Researcher: The target is an archaeal uroporphyrinogen decarboxylase (URO-D) domain-containing protein.

Target sequence: MTSRGGVGVLHICGNVQKILKEMAEVGFDALSIEEKVDVAAAKAVIGPRPALVGNISAAKTLFLGKPEQVREEAKRAIAAGINVLAPGCGIAPRTPLENIRALVDAST

Starting nanobody: QVQLVESGGGSVQAGGSLRLSCAASGNVASLMNAGWFRQGPGKEREGVASIIVILGRPYYTDSVKGRFTISQDNAKNTIYLQMNSLKPEDTAMYFCAGSAQFLIGRPLAPLYQYWGRGTQVTVSS

Predicted complex (target, then binder):
């Protein structure tokens, strides 16, 4: 579906903290960010728009970590200003289901 | 390459119920989230409900909590929206949507890639 009222969603790989203001000024509806991005600093730069999507580590936390580590990282991301909680990149095959559940439950 | 087909729309008096269905076909294994959106006359499209497919975990926008229920039948690759206690304000074109992204929380339309053509719901007072 094409965007309405904006230019869609931008996924930015890597640590792109320095260019976030320019990216937000383009008018994207959402920015998808990875775990290396400082969410609070990004939010301070971009303001209430675009929505921030991310930024849970798919490898270190979801695949390799434990449920308690997943919950802690998720709660920190939400407190820092994440609007839509998601992995920073795709979920690896065979990611433990208990870690996926912990991520989902942290938003409750 | 996921196709979504909605059905079950129609007209109903306020206080009534309807059940929408959305049949998914194609590469359905790629769907991480599915959901329902709606667009009323002269309004922007808004999220209604979503579900995380592998967990069956639902989310709702505030205006429908307690009245609408999203569910799924994985054997049929179908998601449903049970709409109870319908109000004239619920009148809208309802769209089924899907996303290959794993998303937590209320549905946000720009994050969804696959869309049905919509089914009309009209609630008369």
């Amino acid at each position: 579906m094409t965007s309405r009222g904006g230019v869609g969603v931008l996924h930015i790989c890597g640590n792109v903290q320095k260019i976030l203001k320019e990216m937000a000024e383009v008018g994207f509806d959402a920015l998808s960010i990875e775990e290396k991005v400082d969410v609070a600093a990004a939010k301070a730069v971009i303001g209430p728009r675009p929505a921030l999507v991310g930024n849970i580590s798919a490898a270190k936390t979801l695949f390799l970590g434990k449920p308690e580590q997943v919950r802690e990282e998720a709660k920190r991301a939400i407190a820092a200003g994440i609007n839509v909680l998601a992995p920073g990149c795709g979920i690896a095959p065979r990611t433990p289901l208990e870690n996926i559940r912990a991520l989902v439950d942290a938003s409750t | 390459q996921v196709q979504l087909v909605e059905s079950g729309g129609g007209s109903v008096q306020a206080g009534g119920s309807l059940r929408l269905s959305c049949a998914a076909s194609g590469n359905v294994a790629s769907l991480m989230n599915a959901g329902w959106f709606r667009q009323g006359p002269g309004k922007e499209r808004e999220g209604v409900a979503s579900i995380i497919v592998i967990l069956g975990r639902p989310y709702y926008t505030d205006s429908v909590k307690g009245r609408f229920t999203i569910s799924q039948d994985n054997a049929k690759n179908t998601i449903y929206l049970q709409m109870n206690s319908l109000k004239p304000e619920d009148t809208a074109m309802y769209f089924c949507a899907g996303s290959a992204q794993f998303l937590i929380g209320r549905p946000l339309a720009p994050l969804y890639q696959y869309w049905g053509r919509g089914t009309q719901v009209t609630v008369s007072s």

Modeller: All structures and effects on binding discussed here are computed, not measured.

Researcher: In the binder's CDR2, Leu55 rests against target Leu97, Ile100, Arg101 and Val104, while Tyr59 grazes target Val104 and Ser107. What does Leu55Trp+Tyr59Asn do?

Modeller: It is predicted to weaken binding, so the starting design remains the parent sequence. The variant cannot be placed reliably on the target. Tryptophan may be too bulky for that helical surface, but the two substitutions cannot be separated.

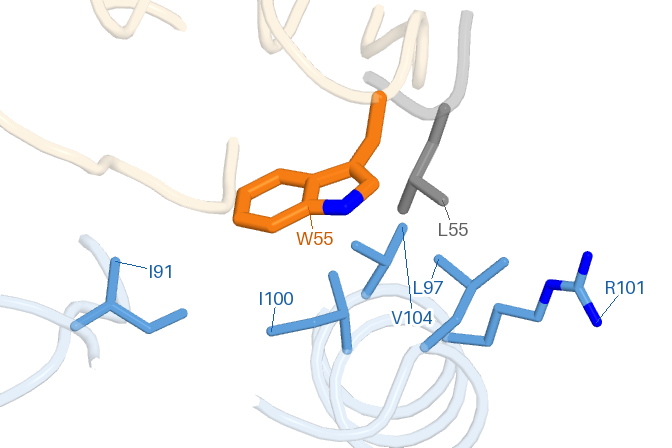
Leu55Trp beside target Leu97, Ile100, Arg101 and Val104, with the old side chain gray, the new one orange and target residues blue. The close-ups each come from a single predicted structure, whose polar contacts are dashed; some don't hold up in repeat predictions, and the text doesn't count them.

Researcher: Leu108 in CDR3 just reaches target Val84. What about Leu108Met?

Modeller: Predicted affinity rises, and this variant becomes the parent sequence. Methionine settles against target Ala51, probably because its longer, flexible side chain reaches nonpolar surface that leucine misses.

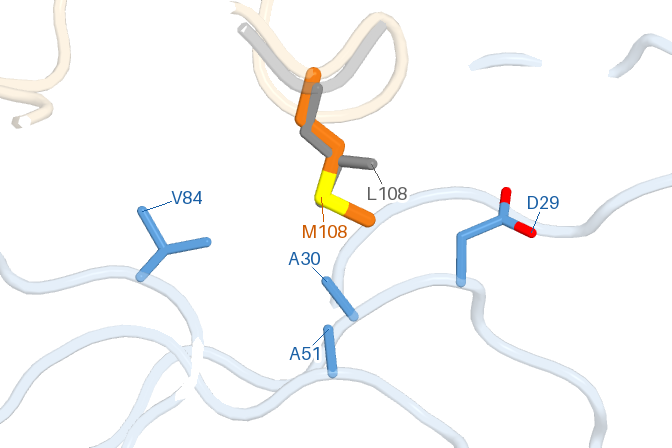
Leu108Met with target Asp29, Ala30, Ala51 and Val84.

Researcher: And Pro110Tyr, where the CDR3 proline lies against target Asp29?

Modeller: Predicted binding is essentially unchanged, and proline stays. Tyrosine meets target Asp29 and Ala30, but the binder loses its backbone hydrogen bond from Ile104 to target Leu85, plus contacts with target Ala51 and Val53. Gains and losses may cancel.

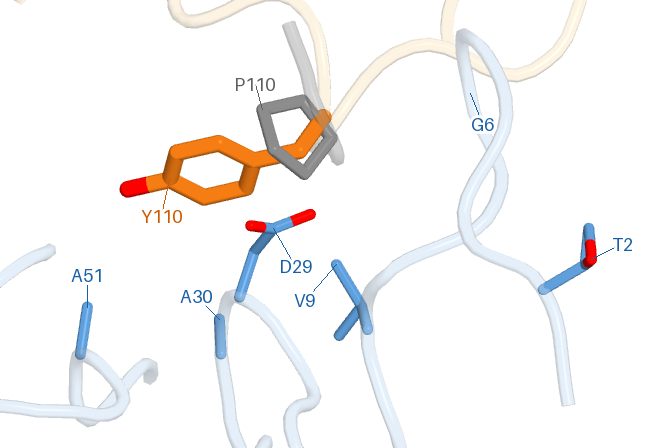
Pro110Tyr near target Val9, Asp29, Ala30 and Ala51.

Researcher: Besides that hydrogen bond, the binder's Ile104 contacts target Leu85, Leu103 and Val104. Leu111, also in CDR3, covers target Val9, Val53 and Val84. How does Ile104Leu+Leu111Gly fare?

Modeller: The calculation strongly disfavors it, and it is dropped. No dependable complex emerges. Glycine would leave the valine patch uncovered, and leucine's different branching may fit poorly, so either could be responsible.

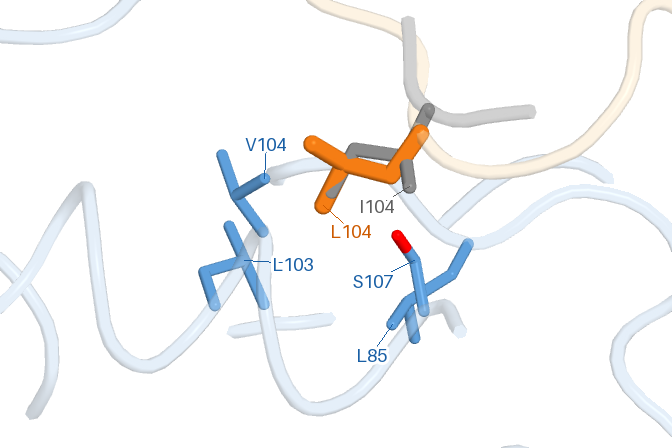
Ile104Leu with target Leu85, Leu103, Val104 and Ser107.

Researcher: In CDR2, Ile52 leans on target Val104, which Tyr59 skims along with target Ser107. What happens with Ile52Leu+Tyr59Glu?

Modeller: The pair is predicted to diminish binding and is not kept. Leu52 only brushes target Val104, and Glu59 only target Ser107. Binder Leu103 gains contact with target Val84, but binder Phe102 loses target Val104. Looser packing around that helical valine may explain the decline.

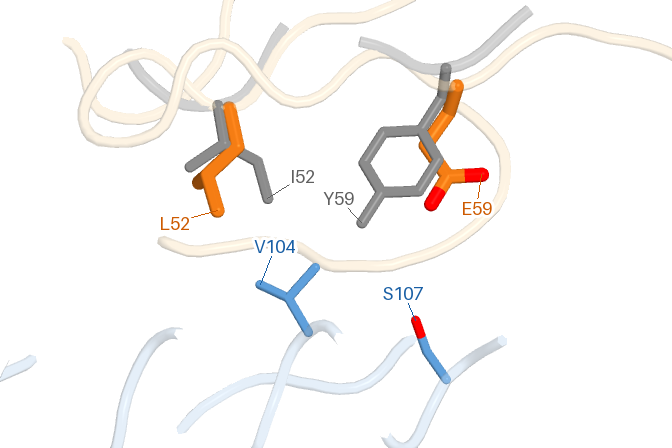
Ile52Leu+Tyr59Glu beside target Val104 and Ser107.

Researcher: What about Leu111Arg alone, at the binder position facing target Val9, Val53 and Val84?

Modeller: Predicted affinity falls sharply, so leucine stays. The variant's placement is uncertain, but a charged group would probably be costly to bury among valines, which offer it no polar side chain to pair with.

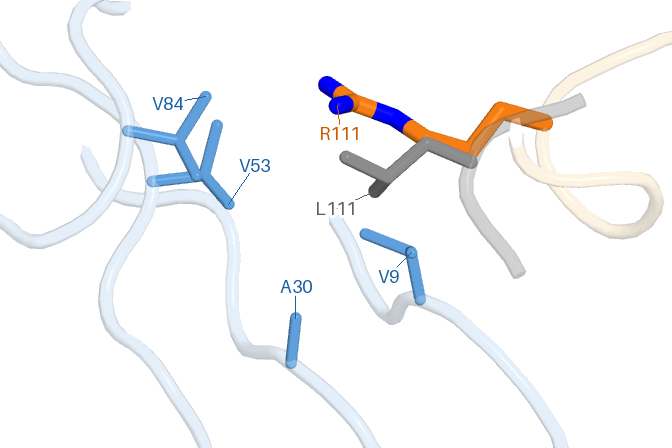
Leu111Arg with target Val9, Ala30, Val53 and Val84.

Researcher: Tyr112 in CDR3 makes only glancing contact with target Thr2. What does Tyr112Thr do?

Modeller: It is predicted to be very harmful and is discarded. There is no trustworthy bound arrangement, and the old contact does not explain so large a loss. The ring might support the loop's own shape.

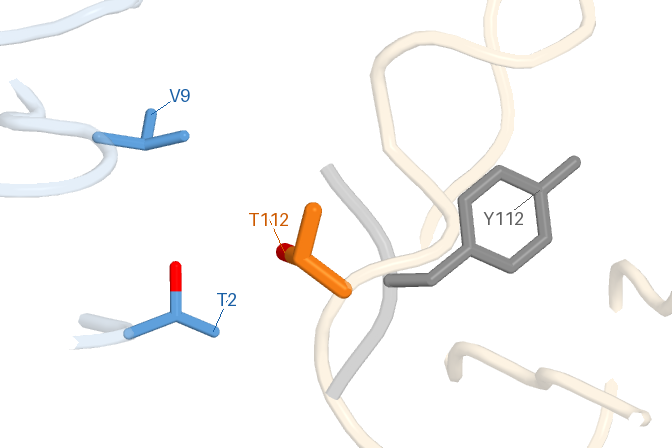
Tyr112Thr, overlaid on the parent's pose, near target Thr2 and Val9.

Researcher: Binder Leu55 currently touches target Leu97, Ile100 and Val104, and Pro110 touches target Asp29. How about Leu55Met+Pro110Arg?

Modeller: This variant is predicted to weaken binding greatly, and neither substitution is retained. Its contacts cannot be assigned with confidence. Losing proline may loosen CDR3, or methionine may suit the target helix less well.

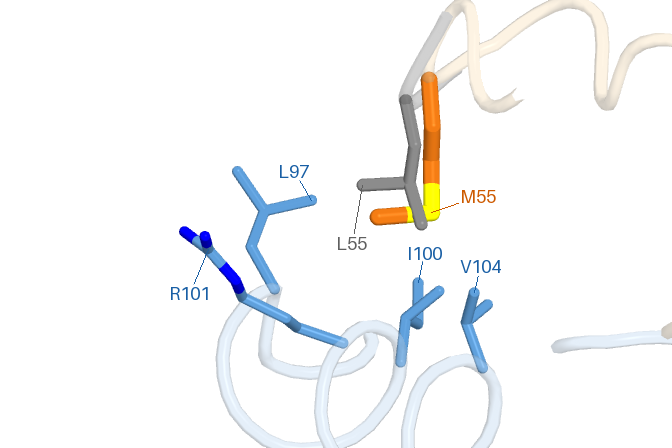
Leu55Met with target Leu97, Ile100, Arg101 and Val104.

Researcher: And Ile104Phe, where the binder's isoleucine sits among target Leu85, Leu103 and Val104?

Modeller: It is heavily disfavored by the calculation, so isoleucine remains. No convincing binding mode appears. The ring may be too large for the space between strand and helix, which could also disturb the backbone hydrogen bond.

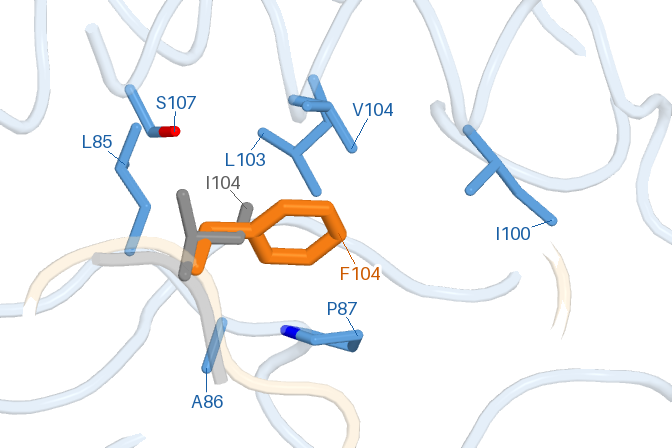
Ile104Phe among target Leu85, Pro87, Ile100, Leu103 and Val104.

Researcher: In CDR3, Phe102 contacts target Pro87, Ile91, Ile100 and Val104, while Arg106 has no consistent partner. What comes of Phe102Leu+Arg106Pro?

Modeller: It is predicted to boost binding greatly and becomes the parent sequence. Leu102 keeps only target Pro87, Pro106 makes no lasting contact, and binder Ile54 gains target Leu97. Those contacts hardly explain the gain. Proline may stiffen the loop, or the smaller leucine may let CDR2 settle closer, but neither can be credited alone.

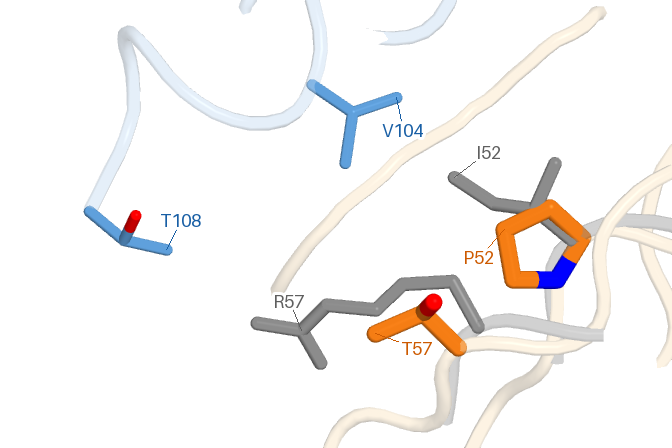
Arg57Thr+Ile52Pro, overlaid on the parent's pose, near target Val104 and Thr108.

Researcher: Just before that variant, while the parent sequence still has Phe102 and Arg106, comes Ile52Pro+Arg57Thr. Both original CDR2 residues press against target Val104. How does it compare with that earlier parent?

Modeller: Predicted affinity falls steeply, so neither substitution enters the Phe102Leu+Arg106Pro design. The complex is poorly defined. Proline could distort the start of CDR2, and threonine may be too short to reach target Val104.

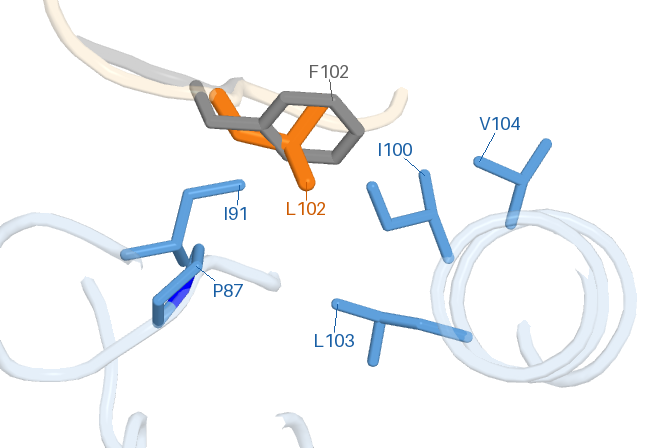
Phe102Leu with target Pro87, Ile91, Ile100, Leu103 and Val104.

Researcher: In the Phe102Leu+Arg106Pro parent, binder Tyr59 grazes target Val104. What does Tyr59Ile do?

Modeller: It is predicted to be harmless, without enough benefit to keep. Isoleucine has no stable target contact. Binder Arg57 gains a salt bridge with target Asp105 but also nears the like-charged target Arg101, possibly offsetting it, and binder Met108 loses target Asp29.

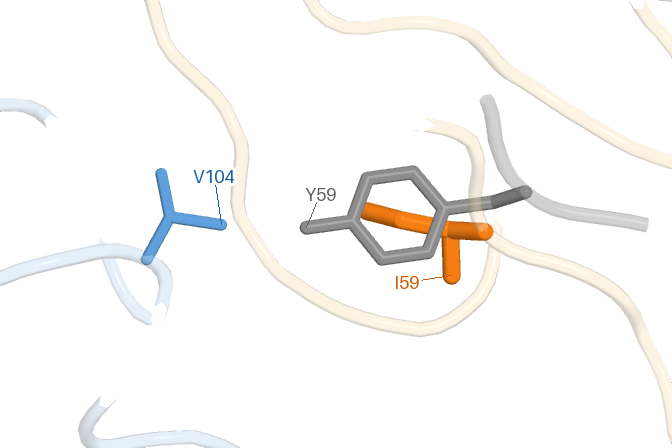
Tyr59Ile beside target Val104.

Researcher: Gln101 in CDR3 lightly touches target Ser32, Val53, Ala86 and Pro87. And Gln101Met?

Modeller: Predicted affinity holds about level, and glutamine stays. Methionine merely skims target Ser32 and Val53, while binder Pro110 picks up target Gly8. The new side chain apparently buries too little surface to matter.

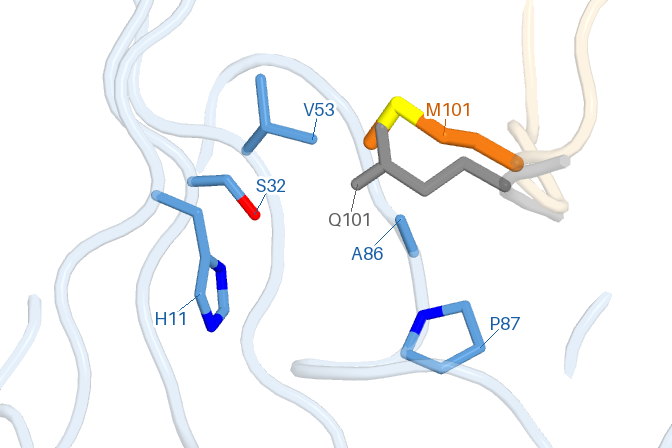
Gln101Met with target His11, Ser32, Val53, Ala86 and Pro87.

Researcher: Binder Met108 now rests on target Asp29. What about Met108Trp?

Modeller: It is predicted to strengthen binding and is carried forward. Tryptophan spans target Asp29, Ala30 and Ala51, although binder Ile52 loses its packing against target Val104. The broad ring probably covers this patch more fully than methionine can.

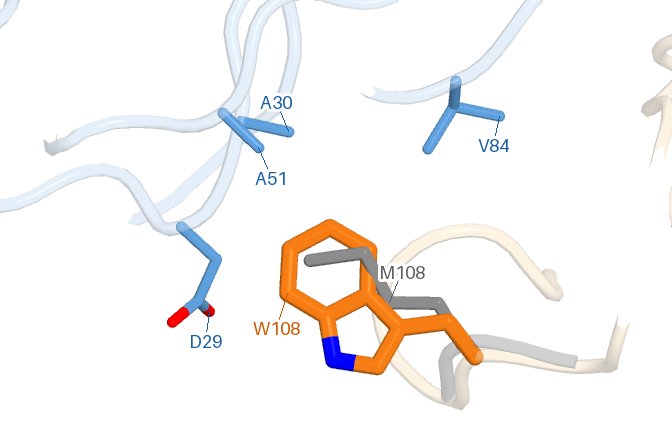
Met108Trp with target Asp29, Ala30, Ala51 and Val84.

Researcher: Gly56Asp+Trp108Leu changes that tryptophan and a CDR2 glycine with no regular target contact. How does it fare?

Modeller: The calculation strongly disfavors it, leaving the parent sequence as it is. Leu108 only brushes target Val84, and Asp56 finds no steady partner. Binder Ile54 also loses target Ile100, and Arg57 loses target Val104. The result fits the earlier preferences at 108, though aspartate may unsettle CDR2 too.

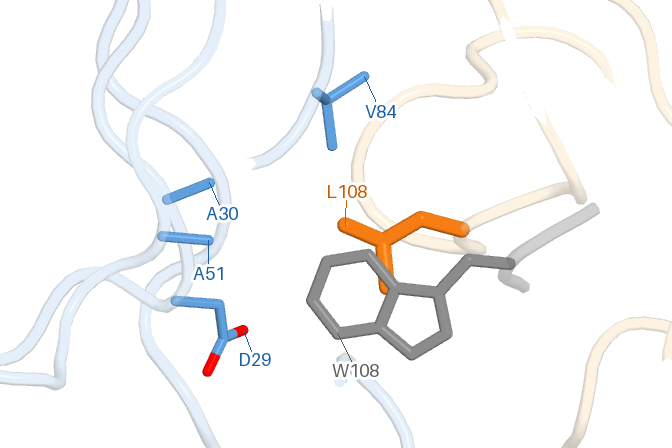
Trp108Leu with target Asp29, Ala30, Ala51 and Val84.

Researcher: The binder's own Leu103, in CDR3, sits loosely beside target Val53, Val84, Leu85 and Ala86. What does Leu103Tyr do?

Modeller: It is predicted to be helpful and joins the parent sequence. Tyrosine lies firmly against target Val53, Val84 and Ala86. Binder Trp108 gains target Val84 and Pro110 gains target Gly8, while Leu111 gives up target Val53 and Val84. The ring seems to fill space over the strands, taking over part of Leu111's role.

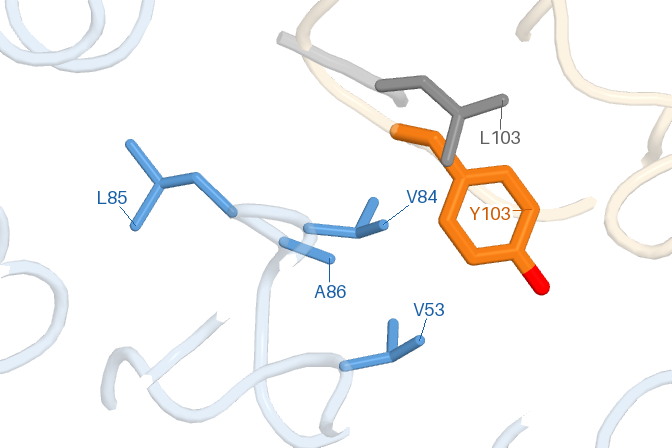
Leu103Tyr with target Val53, Val84, Leu85 and Ala86.

Researcher: And Pro110Ser, with the binder's proline now against target Gly8 and Asp29?

Modeller: It is predicted to diminish binding severely, so proline stays. Serine keeps both contacts and adds a hydrogen bond to target Asp29, and the binder gains packing on target Val84 and Val104. The contacts therefore do not explain the loss. Proline's rigidity may be what matters.

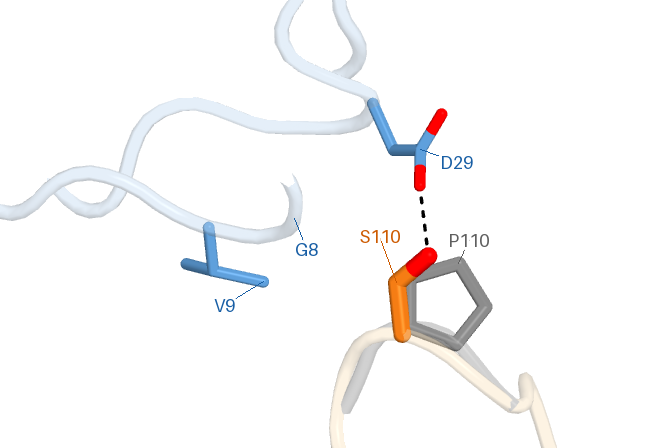
Pro110Ser near target Gly8, Val9 and Asp29.

Researcher: Which design is best overall?

Modeller: The one carrying Phe102Leu+Leu103Tyr+Arg106Pro+Leu108Trp. It is predicted to bind far more strongly than the start, with a confidently modelled interface.

Final sequence: QVQLVESGGGSVQAGGSLRLSCAASGNVASLMNAGWFRQGPGKEREGVASIIVILGRPYYTDSVKGRFTISQDNAKNTIYLQMNSLKPEDTAMYFCAGSAQLYIGPPWAPLYQYWGRGTQVTVSS

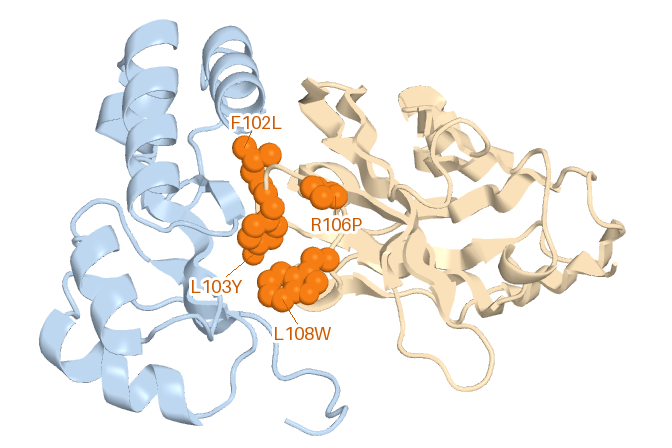
The final complex, with the target pale blue, the binder pale orange and side chains that differ from the start as orange spheres.

Researcher: What does this target want from a binder?

Modeller: The predictions favor a largely nonpolar interface. In CDR3, that means aromatic rings at 103 and 108, together covering target Asp29, Ala30, Ala51, Val53, Val84 and Ala86. They also favor isoleucine at 104, with its backbone hydrogen bond to target Leu85, and Leu102 paired with Pro106. On the target helix, binder Ile54, Leu55 and Arg57 supply aliphatic packing against Leu97, Ile100, Arg101 and Val104, while Met32 in CDR1 meets target Ile91.

The calculation disfavors phenylalanine at binder position 104, serine at 110, arginine at 111 and threonine at 112, along with every paired change involving Ile52 or Leu55. Proline suits 110, although tyrosine is tolerated there in an earlier parent sequence. Extra contacts alone do not guarantee better predicted binding, perhaps because loop shape matters as well.